A tryptophan on one of the target's helices lay among the hydrophobic side chains of the site where a 64-residue helical minibinder was modelled. The target was a DUF4268 domain-containing protein from Comamonadaceae, possibly just one domain of it.

Target: MPTPRNVAKHFWNNQANAHNQWDVLGEDEKIAWVVKLANQGVFSASSAPDPTEYKHFFGKAKDALRGGRDAWAVQSTGEKVAVALVLNKPEWLQEMGYSLAEAIDRAGSQWVAMMTRIERDLRDLSA

Starting binder: SSFKEELREIFSEFSPEERKEFKEVFDEILEYAIAIKDAELRGRKLVLFKFIYRVFKEAEAAAQ

Modelled complex:
């Protein structure tokens, strides 16, 4: 029976480059997990995000980037979690009592999927 | 069977102590994922980990 630690490490390596996959390839079922992840399409093309959701998330993240903790603190719970993740503010999550796993879970799926795009666009504002 | 179904089967066999250990290791994995400098790779890992954690939470809720 796979242990929780081995299962978690296997998932970490599922999208790892060649340097990170070396040790887990020794077991057939772990290798099968990598193949099945690729076949599920979980990692493949995402749909274009809903423009309304994008504008909403970007605006909230920008408000918190510019106004700091005080601007962030007045946002809704779901907004606060997603904004803290995209701005890399783990101390804000800790203040709310959220672990990273709880934060990822609480954030809306569309918002999690667009975090990379939001982060890039916020970075471009400061350029 | 689907990746989701296989995850559910694994998680359904966890004891309460194994669930606690999984949560601790999973948070550790997320710390590494958030630190990934390649934004595209980071985003893909976060989407994957949200999916996995959601399946885990469903299995945990069903185990009562």
């Amino acid at each position: 029976m796979p242990t929780p630690r081995n299962v978690a490490k296997h998932f970490w390596n599922n999208q790892a480059n060649a340097h990170n996959q070396w040790d887990v390839l020794g077991e057939d079922e772990k290798i099968a997990w990598v193949v099945k992840l690729a076949n599920q399409g979980v990692f493949s093309a995402s749909s274009a995000p809903d423009p309304t959701e994008y504008k909403h998330f970007f605006g909230k993240a920008k408000d918190a980037l510019r106004g700091g903790r005080d601007a962030w603190a007045v946002q809704s719970t779901g907004e606060k979690v997603a904004v803290a993740l995209v701005l890399n503010k783990p101390e804000w999550l800790q203040e709310m009592g959220y672990s990273l796993a709880e934060a990822i879970d609480r954030a809306g799926s569309q918002w999690v999927a667009m975090m990379t795009r939001i982060e890039r666009d916020l970075r471009d504002l400061s350029a | 069977s689907s990746f989701k179904e296989e995850l559910r089967e694994i998680f359904s066999e966890f004891s309460p102590e194994e669930r606690k250990e999984f949560k601790e290791v999973f948070d550790e994995i997320l710390e590494y994922a958030i630190a990934i400098k390649d934004a595209e790779l980071r985003g893909r890992k976060l989407v994957l980990f949200k999916f996995i954690y959601r399946v885990f939470k469903e299995a945990e809720a069903a185990a009562q």

All structures and changes in binding here came from computation, not experiment. The binder began with its second helix across the target's A8, W12, L100 and A101, and its third reaching F11, I104 and D105. Below, substitutions are always in the binder, and the partners they touch belong to the target.

Trial 1 made S2A, A33H and K57R. S2 had no steady partner, while A33 grazed W12 and K57 grazed D105. Predicted affinity fell. The variant could not be placed reliably, so the cause was unclear, though histidine may have crowded W12.

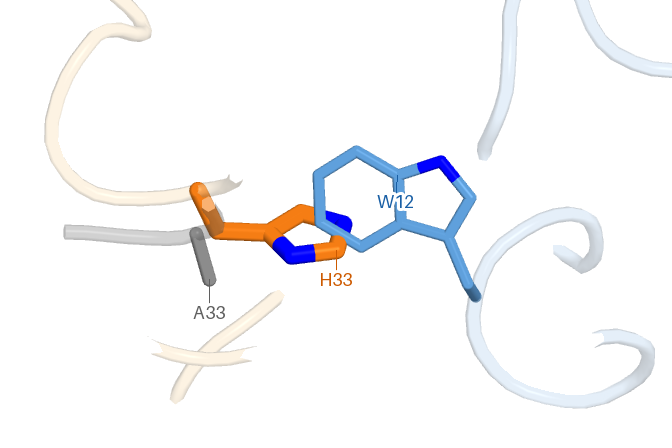
A33H laid onto the earlier pose near W12, with the old side chain gray, the new one orange and target residues blue. Each close-up shows one of several predicted models, with close polar atoms joined by dashes; only those that persist from model to model count as bonds in the text.

Trial 2 tried V25I, D27N and L48F. V25 lay against R5 and A8, D27 hydrogen-bonded to the A101 backbone, and L48 rested on F43. The modelled interaction was essentially unchanged, and the starting design stayed. I25 kept the same partners, N27 added hydrogen bonds to S99 and the L100 backbone, and F48 moved to F11. Binder R54 lost its bond to the D105 backbone, perhaps offsetting any gain.

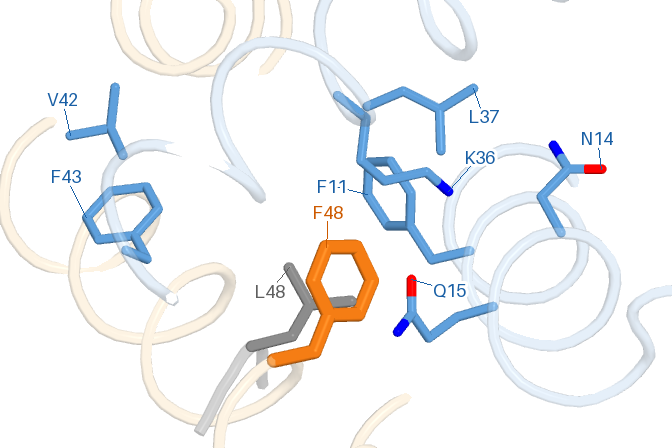
L48F with target residues including F11, Q15 and F43.

Trial 3 combined D27N with Y32K, where the tyrosine leaned on W12, and F51D, at a position without steady contact. This was a better predicted binder and became the running best. In a shifted pose, N27 bonded to the L100 and A101 backbone, K32 still lay against W12, and D51 brushed V42, while binder R54 let go of D105. A neutral amide may suit that backbone better than a carboxylate, but D27N had brought no net gain in trial 2.

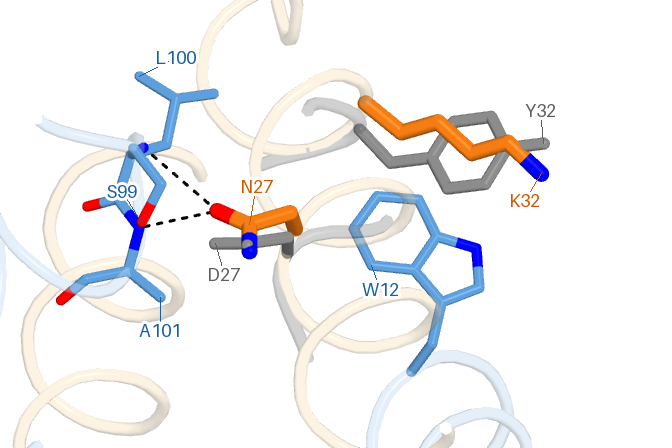
D27N and Y32K with target W12, S99, L100 and A101.

Trial 4 introduced I29L, A33V and G43Y. I29 sat on A8 and W12, A33 only skimmed W12, and G43 hardly reached T116. Predicted affinity rose, and all three were carried forward. L29 kept its partners and V33 now pressed on W12. Y43 lay against V86, M115, T116 and E119, hydrogen-bonding to E119 and the V86 backbone. A ring with a polar tip suits such a mixed surface and probably contributed, although it was not tested alone.

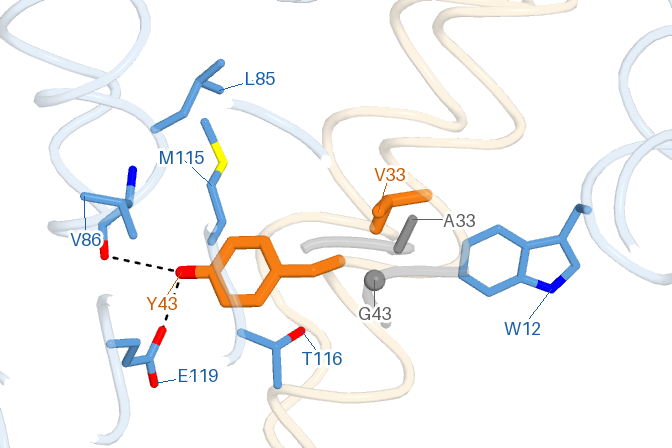
G43Y and A33V with target W12, V86, M115, T116 and E119.

Trial 5 paired F26I with L48F. By then F26 covered A101 and I104, and L48 touched N39. The modelled interaction got stronger, giving a new running best. I26 only brushed A101, but F48 nestled against F11, Q15 and F43, and binder E28 gained a salt bridge to R5. Aromatic packing was a plausible reason, though one dependent on context, given the flat result with L48F in trial 2.

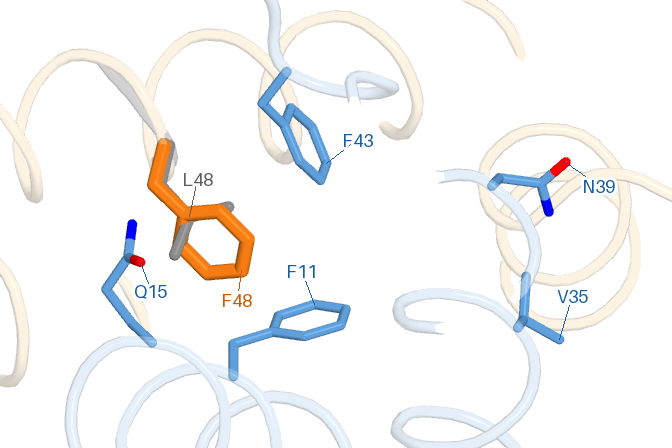
L48F among target F11, Q15, N39 and F43.

Trial 6 made E18W, F49V and D51I, replacing residues that lay on P4, on F11 and W12, and on F43, respectively. Predicted affinity fell sharply. The pose moved, W18 and I51 found no steady partner, and V49 turned to I104. Binder L7 left F11, and binder F14 and E21 left P4, suggesting that the grip on the target's first helix had loosened.

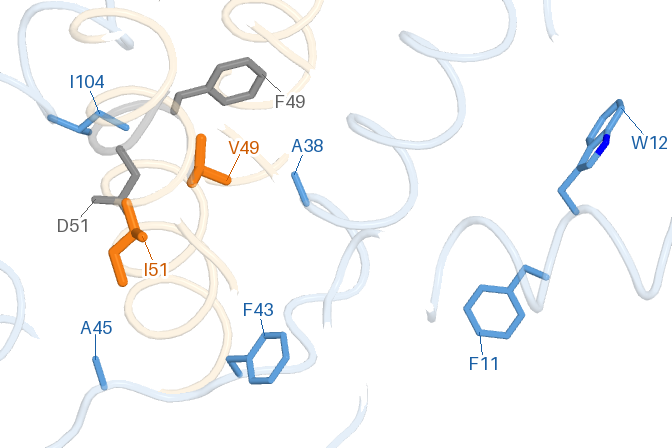
F49V and D51I with target F11, W12, F43 and I104.

Trial 7 tested F14M, L46M and F48T. F14 rested on P4, L46 grazed I104, and F48 met F11, Q15 and F43. The result was a much poorer predicted binder. The replacements made only glancing contacts in a shifted pose, and binder L29 came off A8 and W12. Giving up two aromatic rings probably cost packing that methionine and threonine could not supply.

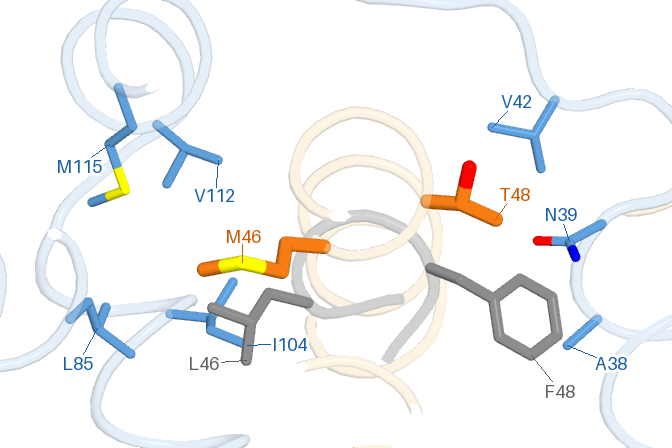
F48T and L46M with target A38, N39, L85, I104 and V112.

Trial 8 brought K4F, F11Y and F49H. K4 skimmed F43, the binder's F11 lay on V7 and the target's own F11, and F49 touched F11 and W12. The modelled interaction got far weaker. No dependable pose emerged, but polar groups at binder positions 11 and 49 may have been costly in hydrophobic surroundings.

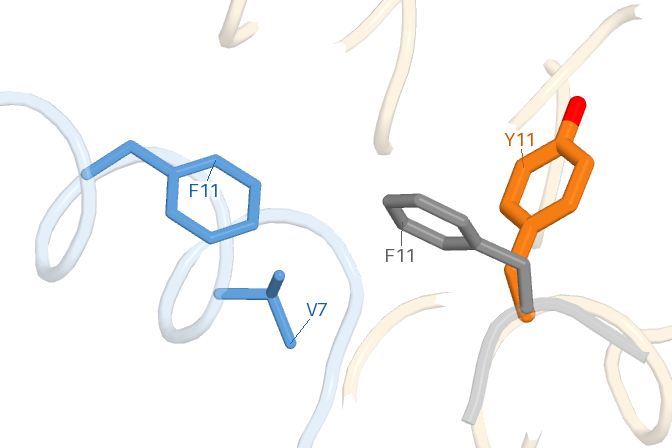
Binder F11Y laid onto the earlier pose beside target V7 and F11.

Trial 9 made S12P, K23R and L46I. Neither S12 nor K23 had a steady partner, and L46 just reached I104. Predicted affinity rose, and this variant became the running best. P12 and R23 stayed clear of the target, while I46 settled onto I104. Binder F14 gained M1, V47 gained V42, and K57 formed a salt bridge with D105. The branched isoleucine may have fitted better, though indirect effects of the other two substitutions remained possible.

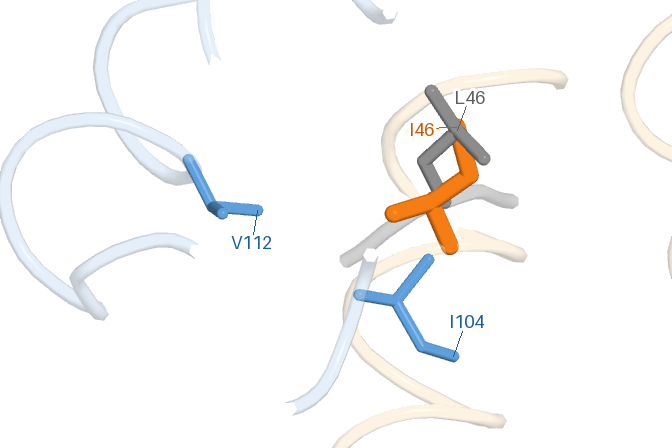
L46I beside target I104 and V112.

Trial 10 tried V25I, R44K and V55I. V25 touched R5 and A8, R44 lay along V34 and F43, and V55 had no steady contact. Predicted affinity held about level, so the running best stood. I25 only brushed P4 and R5, and K44 and I55 lacked steady partners. Binder I10 and F14 picked up P2 and T3, perhaps compensating. The arginine's packing appeared dispensable.

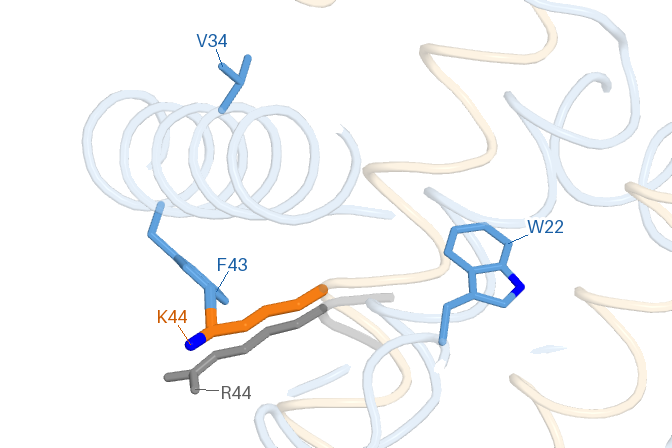
R44K with target W22, V34 and F43.

Trial 11 paired L7V with L30I. L7 sat on F11, and L30 nestled among L100, A101 and I104. This made a far poorer predicted binder, with no trustworthy pose. Both replacements branch close to the backbone, which suits helices less well and may have spoiled the leucines' fit.

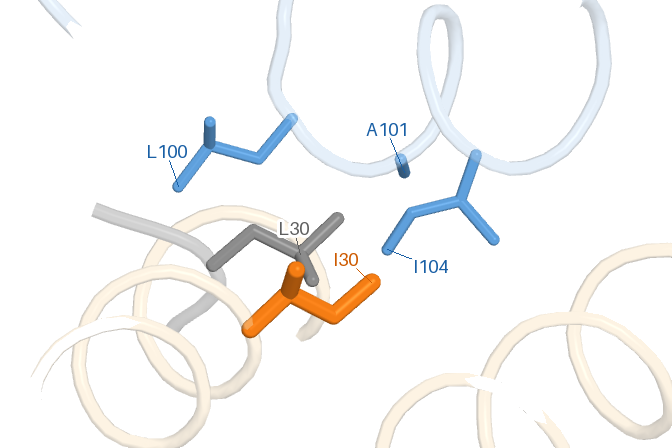
L30I with target L100, A101 and I104.

Trial 12 combined E31A, K45A and F49L. E31 leaned on L100, K45 hydrogen-bonded to the Q15 backbone, and F49 touched W12. The modelled interaction weakened greatly. The binder shifted, with L49 on V34, A45 grazing V34 and A38, and A31 barely reaching L100. Binder F22 and V25 left A8. Losing the lysine's hydrogen bond may have helped unseat it.

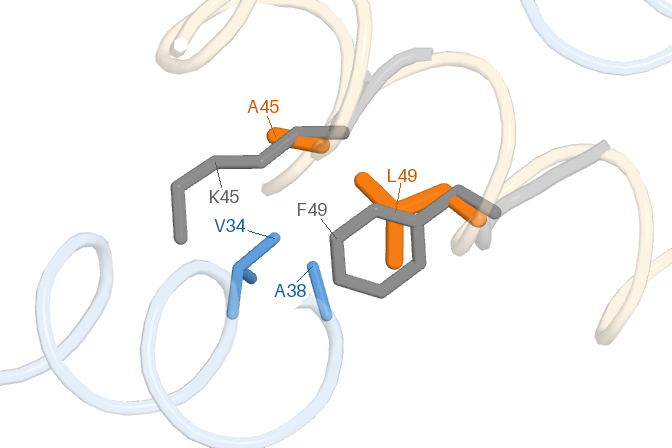
K45A and F49L near target V34 and A38, with the old binder laid onto the new pose.

Trial 13 made Y43A, R44K and F49M. Y43 spanned V86, M115, T116 and E119, R44 touched V34 and F43, and F49 met W12. Predicted affinity fell steeply, and the binder could not be placed with confidence. Since R44K had been tolerated earlier, suspicion fell on the lost rings, especially the well-connected tyrosine.

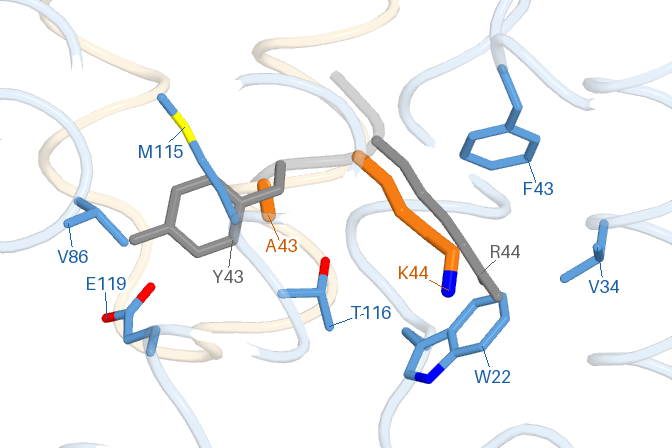
Y43A and R44K with target V34, F43, V86, M115, T116 and E119.

Trial 14 tested V47A and F49L, whose original side chains rested on V42 and W12. The variant was about as good a predicted binder and was not adopted. In a shifted pose A47 brushed V112, L49 brushed I104, and binder F48 gained L37. Position 49 therefore did not strictly need a ring, which pointed to the alanine substitutions, or the combination, in trial 12.

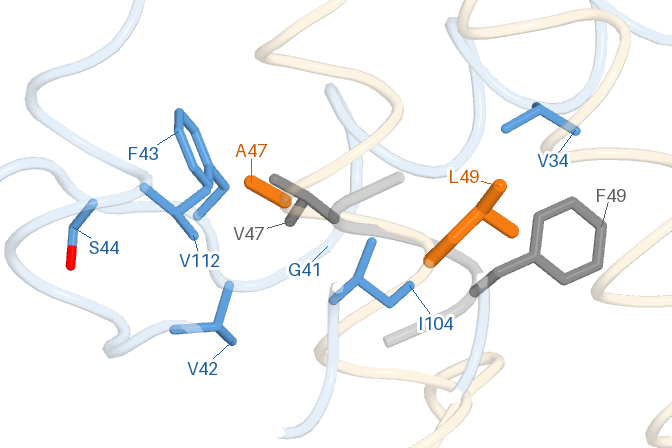
V47A and F49L with target residues including V42, I104 and V112.

Trial 15 introduced F22V, N27L and R44I. F22 covered P4 and A8, N27 bonded to the L100 and A101 backbone, and R44 lay on V34 and F43. The modelled interaction got much weaker. No reliable pose showed why, but leucine cannot make the asparagine's side-chain hydrogen bonds, and valine covers less surface than phenylalanine.

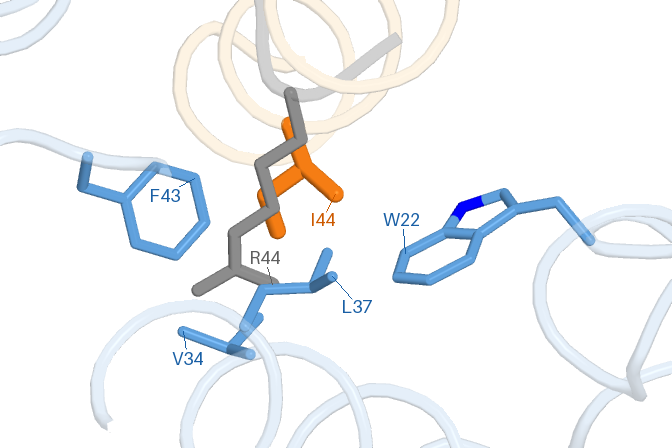
R44I with target W22, V34, L37 and F43.

Trial 16 made L30I, A39K and K50I. L30 touched L100, A101 and I104, and A39 skimmed T116, E119 and R123. K50 lay against I104 and S109 and bonded to the backbone of I104, D105 and A107. Predicted affinity fell a long way, leaving the pose uncertain. Isoleucine could not replace the lysine's amine among those backbone oxygens, though L30I had also featured in an earlier large loss.

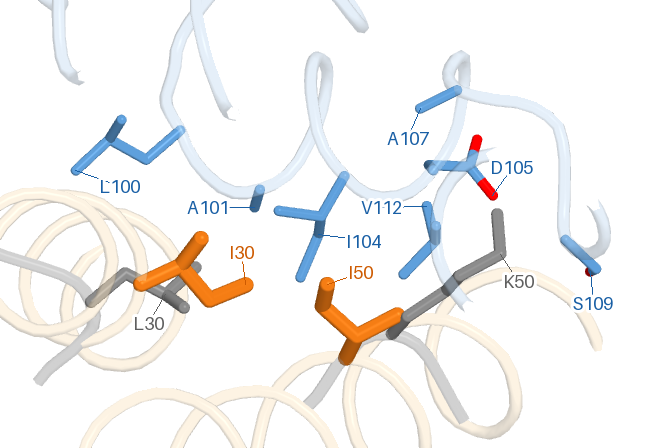
K50I and L30I laid onto the earlier pose with target L100, A101, I104, D105 and A107.

Trial 17 tried E18M, L29W and Y43T. E18 touched P4, L29 sat on A8 and W12, and Y43 held the patch around V86 and E119. This was a poorer predicted binder. The pose shifted, M18 only grazed P4, and W29 moved to I31, perhaps too bulky for the leucine's place. T43 touched A113 and hydrogen-bonded to T116, apparently too short to reproduce the tyrosine's contacts.

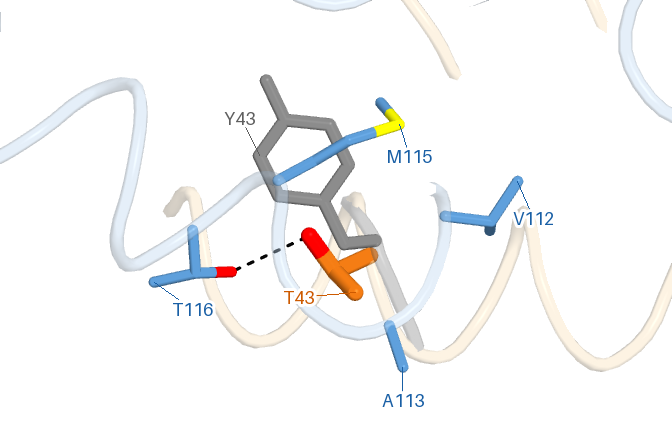
Y43T near target A113 and T116, with the old binder laid onto the new pose.

Trial 18 combined N27D, E28L and I34V. N27 bonded to the L100 and A101 backbone, E28 paired with R5, and I34 rested on P90 and L100. Predicted affinity fell markedly, and no credible pose was found. Aspartate had been workable in the starting design, so the removed salt bridge and shortened hydrophobic side chain may have shared the blame.

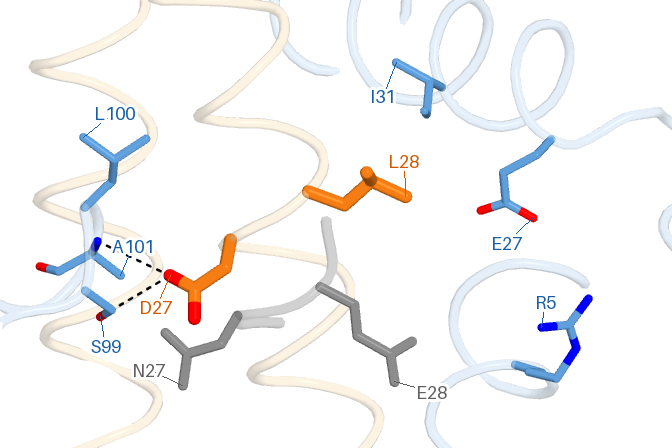
N27D and E28L with target residues including R5, L100 and A101.

The best design overall came from trial 9 and carried the substitutions of trials 3, 4, 5 and 9. It was a far better predicted binder than the start, with a confidently modelled interface.

Final binder: SSFKEELREIFPEFSPEERKEFREVINELLEKVIAIKDAELRYRKIVFFKDIYRVFKEAEAAAQ

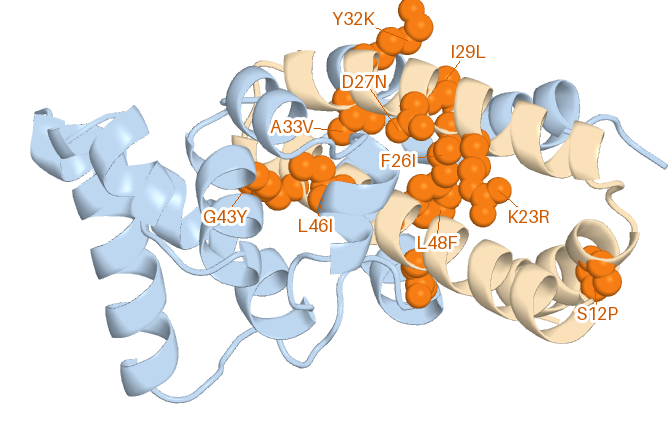
The final complex, with the target pale blue, the binder pale orange and side chains that differ from the start as orange spheres.

Although no substitution was tested alone, the predictions favored hydrophobic cover along the target's first helix: binder F14 and F22 on P4, L7 and F48 on F11, and L29 and V33 on W12. Across the site they favored binder L30, I34 and I46 against the patch around L100 and I104, and a tyrosine at 43 reaching V86 and E119. The preferred polar contacts were binder N27, K45 and K50 to the target's backbone, with salt bridges from E28 to R5, R42 to E119 and K57 to D105.

Binder positions 25, 44, 47 and 55 accepted conservative changes, and 49 took leucine in one setting. The predictions argued against variants that shrank the rings at 22, 43 or 48, put β-branched residues at 7 or 30, crowded W12 from 29 or 33, or removed the side chains that hydrogen-bonded to the target's backbone.